# Editing an antibody against a DUF982 domain-containing protein

The binder, an antibody Fv, covers a surface of helices and loops, including the C-terminal tail, on a DUF982 domain-containing protein from an Alphaproteobacteria bacterium.

Target: MAIRVLLHGDVWFAPEDIAVLTAAFELALHKLELADRQDPLVVALAKFIIELAKAGERDPDKLCEGALKILRKSQLKL

Starting design: VH: QVQLLQGGAGLLKPSETLSLTCAVYGGSVSDFGWSWIRQPPGKGLEWIGEIDYEGNTNYNPSLESRISISVDTSKNQVFLRVRFVTAADTAVYFCSGAGYDRKNSGLINIWGQGTMVTVSS VL: DIVMTQSPLSLPVTPGEPASISCRSSQSSLSKIYSLLLVWYLQKPGQAPHLLIYLLSTRASGVPGRFSGSGSGTDFTLKISRVEVEDVGVYYCMQSTLTSDTFGQGTKLEIK

The predicted pose of the binder on its target:
């Protein structure tokens, strides 16, 4: 599932920003070793990345680590 | 399957320190994030605090100055200490662990059986 | 400080009928991210709580399909499509943030 599918027009992102979100998302999937794109964790991860970017973050490494920190608060050892 | 067995003294006097243990069987304490939750008799659940995989703690702000949560990997145990107890600390105390089961692609959430703690008036 | 308010506090139900439990968060700032960290537990009589729903709408392993969670912003709902006798107990919502967890006050589901 591409992260763009979750962007439903709530916030307009430039193409460069969408590339950053995609890079952060793919990096986070790699770190979690998750292959199932329909896994509820994958959907939640994408949503966290989008919300962090809406708050102004544009560094893909920081987006990835921020999203993982939030996900790990759900008490998952990832 | 992973199971939790709680231990520790159940009857305390005011101002004493409550010390509770949560022993992990059938798995490693290092594979879970840990929380302590309490429930006064006839009342709802209250979160006490947590310790993550890296040893970072977060505590309920109303209890923070009196709470200590720790993990001992050599004993495969989680600990809760509550200093300067009062009658308001009378409750059943639960430990709870959460981890991710990659084999079944899902969250594992396990709870101890609960320890009744009574602080005399 | 987040306060989670459940309604109703007591829910008598006839077996086979649906049930709906509401949970509302007092704080909406950052709630869009944290709404996904919404959890539901059931505490059956004499037992420790056990996980029903995590990540807002994901059923935990072994939880029957008649349980569903939903919500957005500050308003969350647990639904049981057809209540069974073994569903009795106290239902709690819990909202996580990066630094804390907060339980609702509980909803006691009982057979009338």

Every structure and outcome here comes from computation, not laboratory measurement. Numbering is sequential along each chain rather than by an antibody scheme. Each design is built on, and compared with, the best so far, called the working design.

## Heavy-chain p.Arg102Trp + p.Ser105Val

Q: Do these edits reduce predicted affinity?

A: Yes, it seems to decrease. In CDR-H3, Arg102 hydrogen-bonds to the target's Leu32 backbone. Tryptophan instead meets target Leu34, Leu41 and Leu78 and bonds to the Lys77 backbone, while position 105 still only grazes target Asp39. The added nonpolar contact apparently does not compensate.

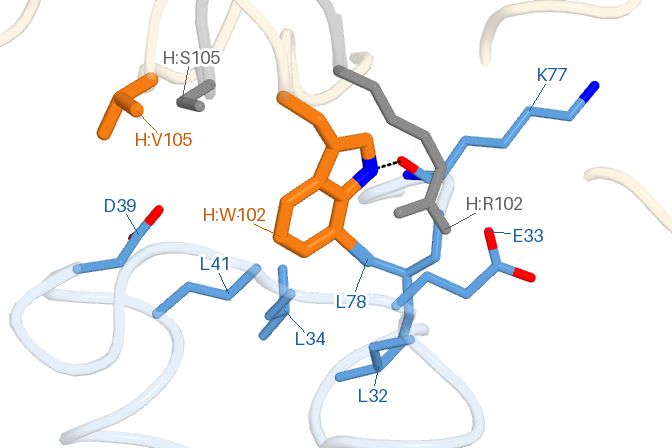
Heavy-chain p.Arg102Trp + p.Ser105Val near target Leu32, Asp39 and Leu78, with old side chains gray, new ones orange and target residues blue. Throughout, dashed lines are the polar contacts of just the one model drawn; the text counts only contacts that most of the models share.

## Heavy-chain p.Tyr100Phe + light-chain p.Leu98Tyr

Q: True or false: this design is predicted to bind less well than the working design.

A: True, far less well. Tyr100 in CDR-H3 hydrogen-bonds to target Asp39 and rests against Leu41, Leu76 and Leu78. Leu98 in CDR-L3 touches target Lys69 and Ile70. Phenylalanine lacks the bonding hydroxyl, but the variant cannot be placed reliably, so its contacts are unknown.

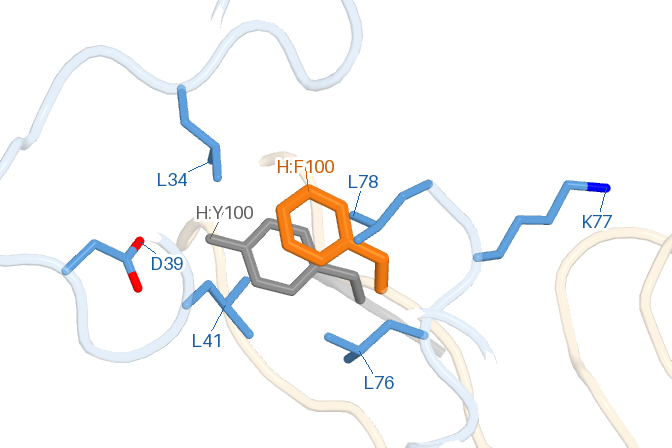
Heavy-chain p.Tyr100Phe, laid onto the earlier pose, near target Asp39, Leu41 and Leu76.

## Heavy-chain p.Tyr100Phe + light-chain p.Ile33Arg

Q: Should I prioritize making this design?

A: No, predicted binding falls sharply. Besides removing the hydroxyl, it puts a charge in CDR-L1 where Ile33 lies against target Phe48, Glu51 and Ile70. That largely nonpolar patch may suit arginine poorly, though no dependable pose emerges.

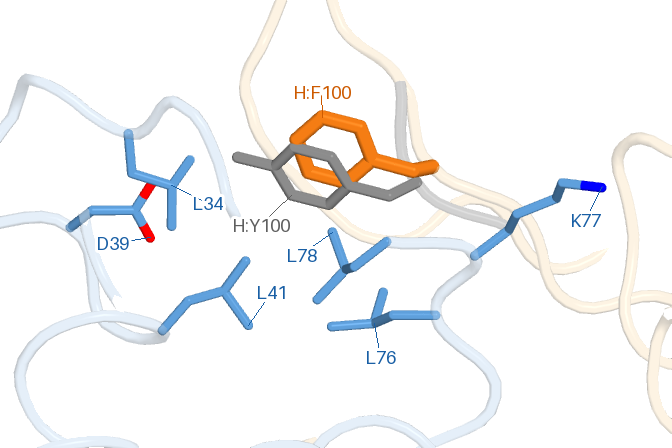
Heavy-chain p.Tyr100Phe, overlaid on the earlier pose, beside target Asp39, Leu76 and Leu78.

## Light-chain p.Leu37Val + p.Leu98Trp

Q: Do these edits lower predicted affinity?

A: Yes, it appears to drop. In CDR-L1, the shorter Val37 keeps target Phe48 but trades Ile70 for Ser74. Trp98 keeps target Lys69 and also loses Ile70. Uncovering that hydrophobic side chain is a plausible cost.

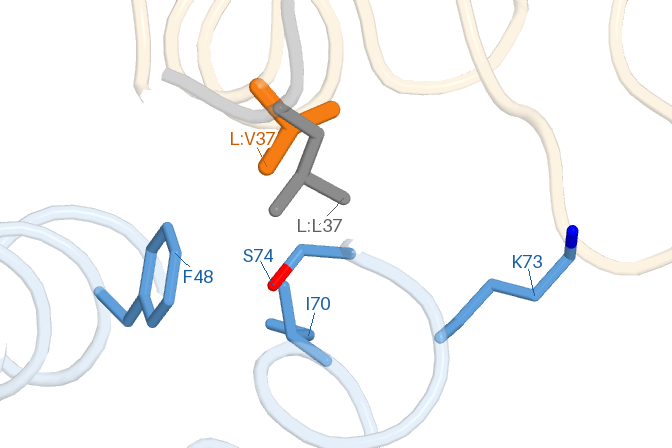
Light-chain p.Leu37Val near target Phe48, Ile70 and Ser74.

## Heavy-chain p.Leu107Ile + light-chain p.Leu98Thr

Q: True or false: modelled binding weakens with this pair.

A: False, it is predicted to bind about as well. Ile107 in CDR-H3 preserves leucine's contact with target Leu76. Thr98 gives up target Lys69 and Ile70 and only brushes Lys73, suggesting that Leu98's contacts are dispensable. The working design stays.

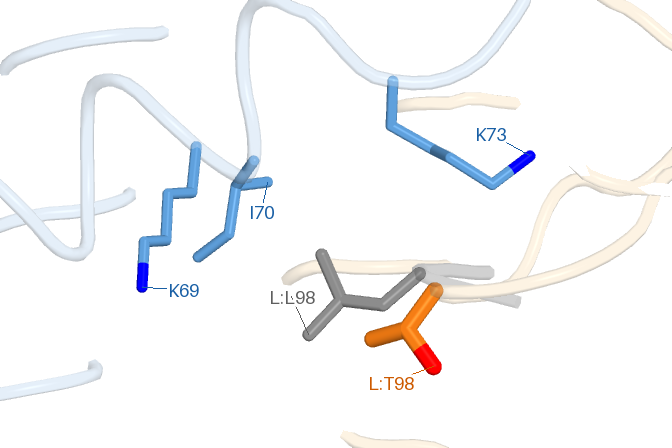
Light-chain p.Leu98Thr near target Lys69, Ile70 and Lys73.

## Heavy-chain p.Tyr53Phe + light-chain p.Leu36Arg

Q: Is this pair worth prioritizing?

A: No, expected binding falls. Tyr53 in CDR-H2 hydrogen-bonds to the backbone of target Gln75, Leu76 and Lys77, which a phenylalanine side chain cannot do. Leu36 in CDR-L1 lies against target Lys47 and Phe48, where arginine might be repelled by the lysine. The pose is uncertain, so both explanations are tentative.

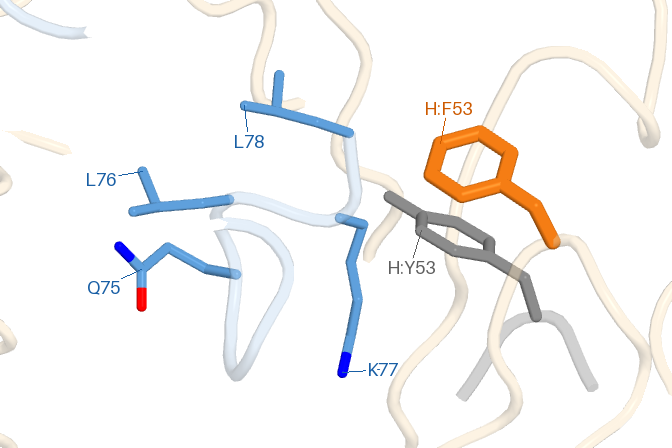
Heavy-chain p.Tyr53Phe near target Gln75, Leu76 and Lys77.

## Heavy-chain p.Asp31Leu + p.Tyr100Phe

Q: Does this pair reduce computed affinity?

A: Yes, it seems to decline. Position 31 in CDR-H1 only skims target Lys77, before and after. Phe100 retains target Leu41 but loses Leu76, Leu78 and the Asp39 hydrogen bond. The hydroxyl may help seat the whole ring, although no design tests its removal alone.

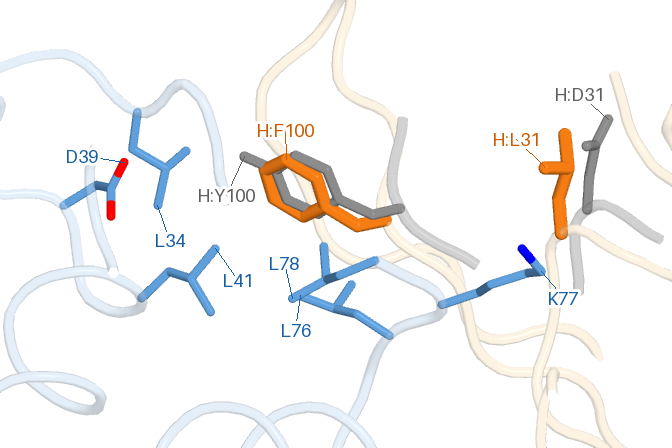
Heavy-chain p.Asp31Leu + p.Tyr100Phe near target Asp39, Leu41 and Lys77.

## Heavy-chain p.Ala98Gly + light-chain p.Leu36His

Q: True or false: these edits leave predicted binding weaker.

A: False, it is about the same. Losing the methyl group at CDR-H3 position 98 loosens contact with target Gln75. His36 keeps target Lys47 and Phe48 and adds Ala44. Both edits may be tolerated, or their effects may cancel; neither is kept.

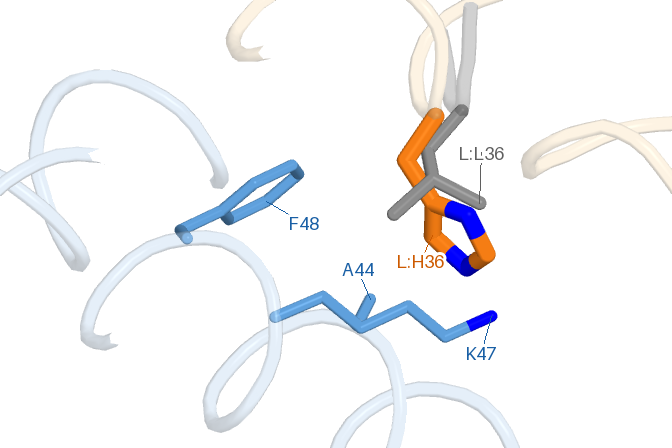
Light-chain p.Leu36His near target Ala44, Lys47 and Phe48.

## Heavy-chain p.Gly99Ala + p.Ser105Lys

Q: Should this design be a priority?

A: Yes, predicted binding rises. Ser105 hardly reaches target Asp39, whereas lysine lies along Asp36 and Asp39 and forms a salt bridge with Asp36. Ala99, like glycine, only grazes the target's tail, and heavy-chain Tyr100 gains a hydrogen bond to the target's Leu41 backbone. Charge pairing with this acidic loop is a likely contributor. Both edits enter the working design.

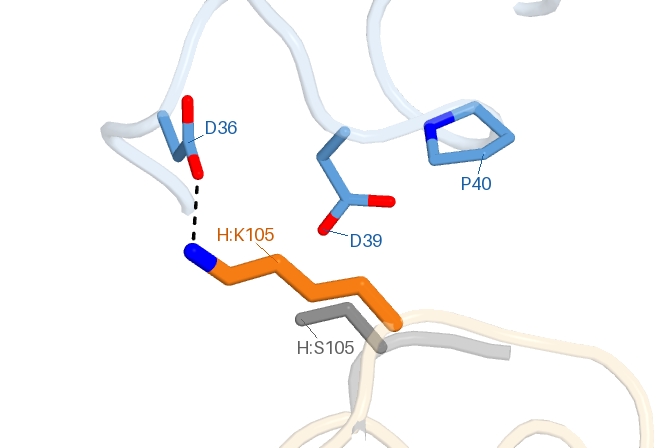
Heavy-chain p.Ser105Lys near target Asp36 and Asp39, with the old binder laid onto the new pose.

## Heavy-chain p.Gly33Ile + light-chain p.Lys32Glu

Q: Do these edits decrease predicted affinity?

A: Yes, it seems to fall. Lys32 in CDR-L1 lightly touches target Glu51; glutamate presses a like charge against it, probably causing repulsion. Neighboring light-chain Ile33 loses target Phe48. In CDR-H1, the new isoleucine merely swaps a glancing contact with target Lys77 for one with Arg72.

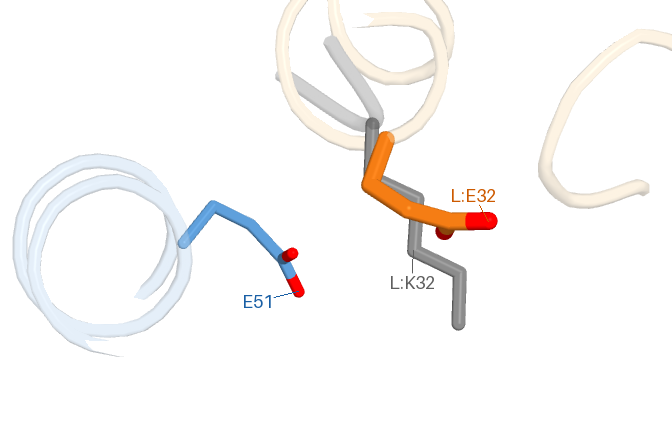
Light-chain p.Lys32Glu beside target Glu51.

## Heavy-chain p.Tyr53Trp + light-chain p.Leu55Phe

Q: True or false: this design is expected to bind less well.

A: False, predicted binding improves. In CDR-L2, Leu55 touches target Ala44 and Leu76; phenylalanine extends this to Pro40, Leu41 and Leu71. Trp53 gives up tyrosine's bond to the target's Lys77 backbone and its Leu78 contact, but spreads across Gln75, Leu76 and Lys77. The larger rings seem to cover these surfaces better, and both carry forward.

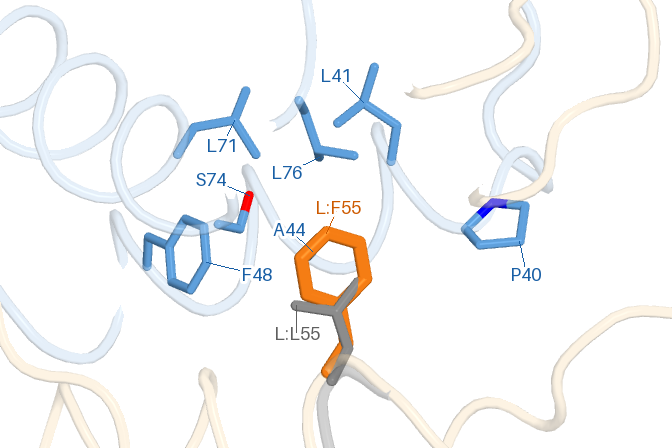
Light-chain p.Leu55Phe among target Pro40, Leu41, Ala44, Leu71 and Leu76.

## Heavy-chain p.Ala98Leu + light-chain p.Asp101Asn

Q: Should I favor making this variant?

A: There is no particular reason, as predicted binding is essentially unchanged. Leu98 reaches target Leu76, where alanine only brushes Gln75. In CDR-L3, neutral Asn101 forfeits aspartate's salt bridge with target Lys73. Gain and loss may balance, and the working design stands.

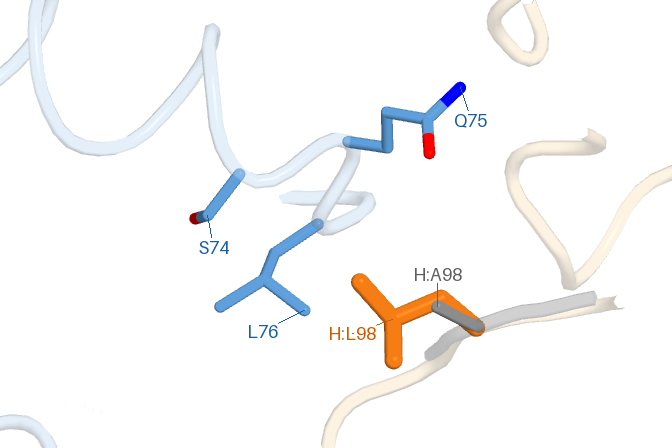
Heavy-chain p.Ala98Leu near target Gln75 and Leu76.

## Heavy-chain p.Leu107Ala + light-chain p.Asp101Asn

Q: Does this combination reduce modelled affinity?

A: No, it seems to increase. Ala107 sits against target Leu76, which leucine by now scarcely touches, and Asn101 replaces the salt bridge to target Lys73 with a hydrogen bond. In CDR-H2, Ile51 gains a backbone bond to target Gln75, and Glu54 a salt bridge with target Arg72. The smaller side chain may let the binder settle differently, but neither edit is tested alone. Both join the working design.

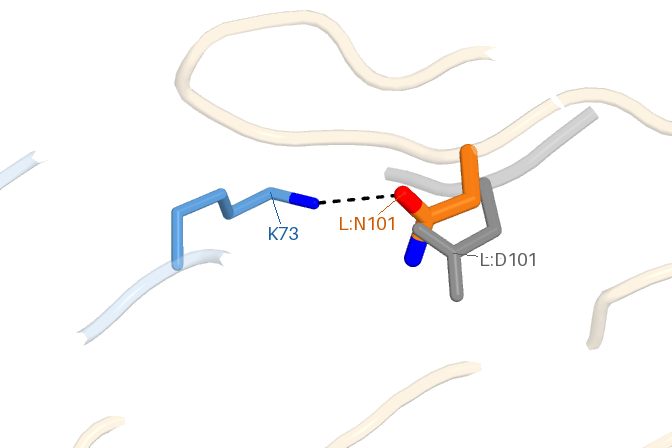
Light-chain p.Asp101Asn beside target Lys73.

## Heavy-chain p.Ala98His + light-chain p.Leu37Gln

Q: True or false: computed binding suffers with these edits.

A: True, it is predicted to bind less well. His98 keeps alanine's contact with target Gln75 and bonds to its backbone, but heavy-chain Trp34 and Ile51 lose their bonds to that residue. Gln37 keeps target Phe48 and Ile70, bonding to the latter's backbone, yet loses Lys73 and Ser74. The new hydrogen bonds apparently do not repay these losses.

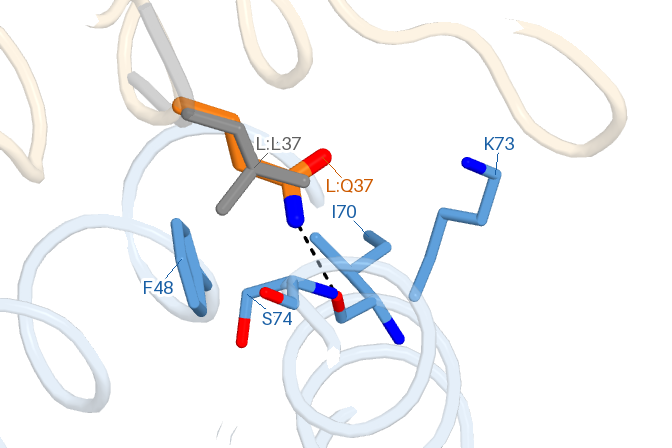
Light-chain p.Leu37Gln near target Phe48, Ile70, Lys73 and Ser74.

## Heavy-chain p.Tyr100Gly + light-chain p.Leu37Glu

Q: Does this design deserve priority?

A: No, predicted binding falls steeply. Gly100 retains only a backbone bond with target Lys77, abandoning Asp39, Leu41, Leu76 and Leu78. Glu37 keeps only target Ile70, losing Phe48, Lys73 and Ser74. Stripping hydrophobic cover from both patches probably explains the drop.

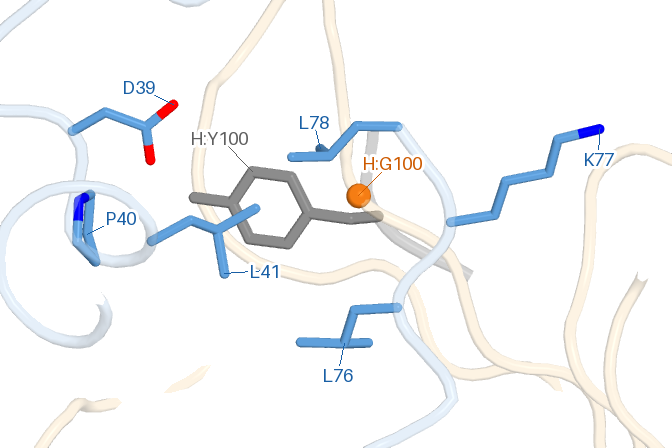
Heavy-chain p.Tyr100Gly near target Asp39, Leu41, Leu76 and Leu78.

## The final design

The best design carries heavy-chain p.Tyr53Trp + p.Gly99Ala + p.Ser105Lys + p.Leu107Ala and light-chain p.Leu55Phe + p.Asp101Asn. It is predicted to bind far better than the start, with a confidently modelled interface.

Final design: VH: QVQLLQGGAGLLKPSETLSLTCAVYGGSVSDFGWSWIRQPPGKGLEWIGEIDWEGNTNYNPSLESRISISVDTSKNQVFLRVRFVTAADTAVYFCSGAAYDRKNKGAINIWGQGTMVTVSS VL: DIVMTQSPLSLPVTPGEPASISCRSSQSSLSKIYSLLLVWYLQKPGQAPHLLIYFLSTRASGVPGRFSGSGSGTDFTLKISRVEVEDVGVYYCMQSTLTSNTFGQGTKLEIK

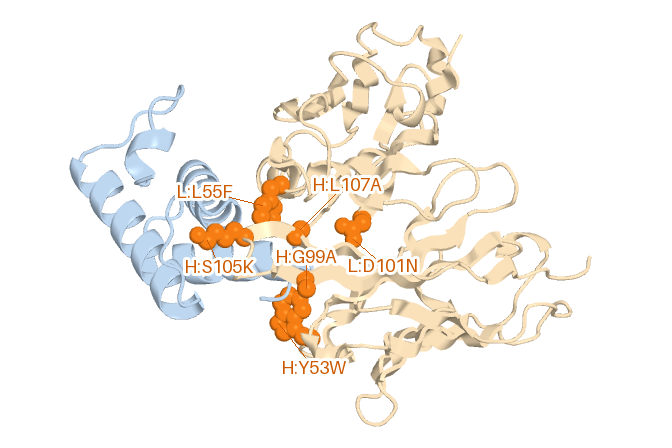
The final complex, with the target pale blue, the binder pale orange and changed side chains as orange spheres.

## What this target wants

Because the edits come in pairs, preferences at single positions are inferences. The predictions favor aromatic cover around target Leu41 and Leu76, from heavy-chain Tyr100 and Trp53 and light-chain Phe55, with the tyrosine also bonding to target Asp39. Nonpolar light-chain Ile33 and Leu37 suit the region around target Ile70.

They also favor lysine at heavy-chain 105 facing target Asp36, a small side chain at heavy-chain 107, and retaining heavy-chain Arg102. Target Lys73 pairs with heavy-chain Glu50 and accepts neutral asparagine at light-chain 101.

The predictions argue against replacing heavy-chain Tyr100, shortening light-chain Leu37 or making it polar, large aromatics at light-chain 98, arginine at light-chain 33 or 36, and a negative charge beside target Glu51.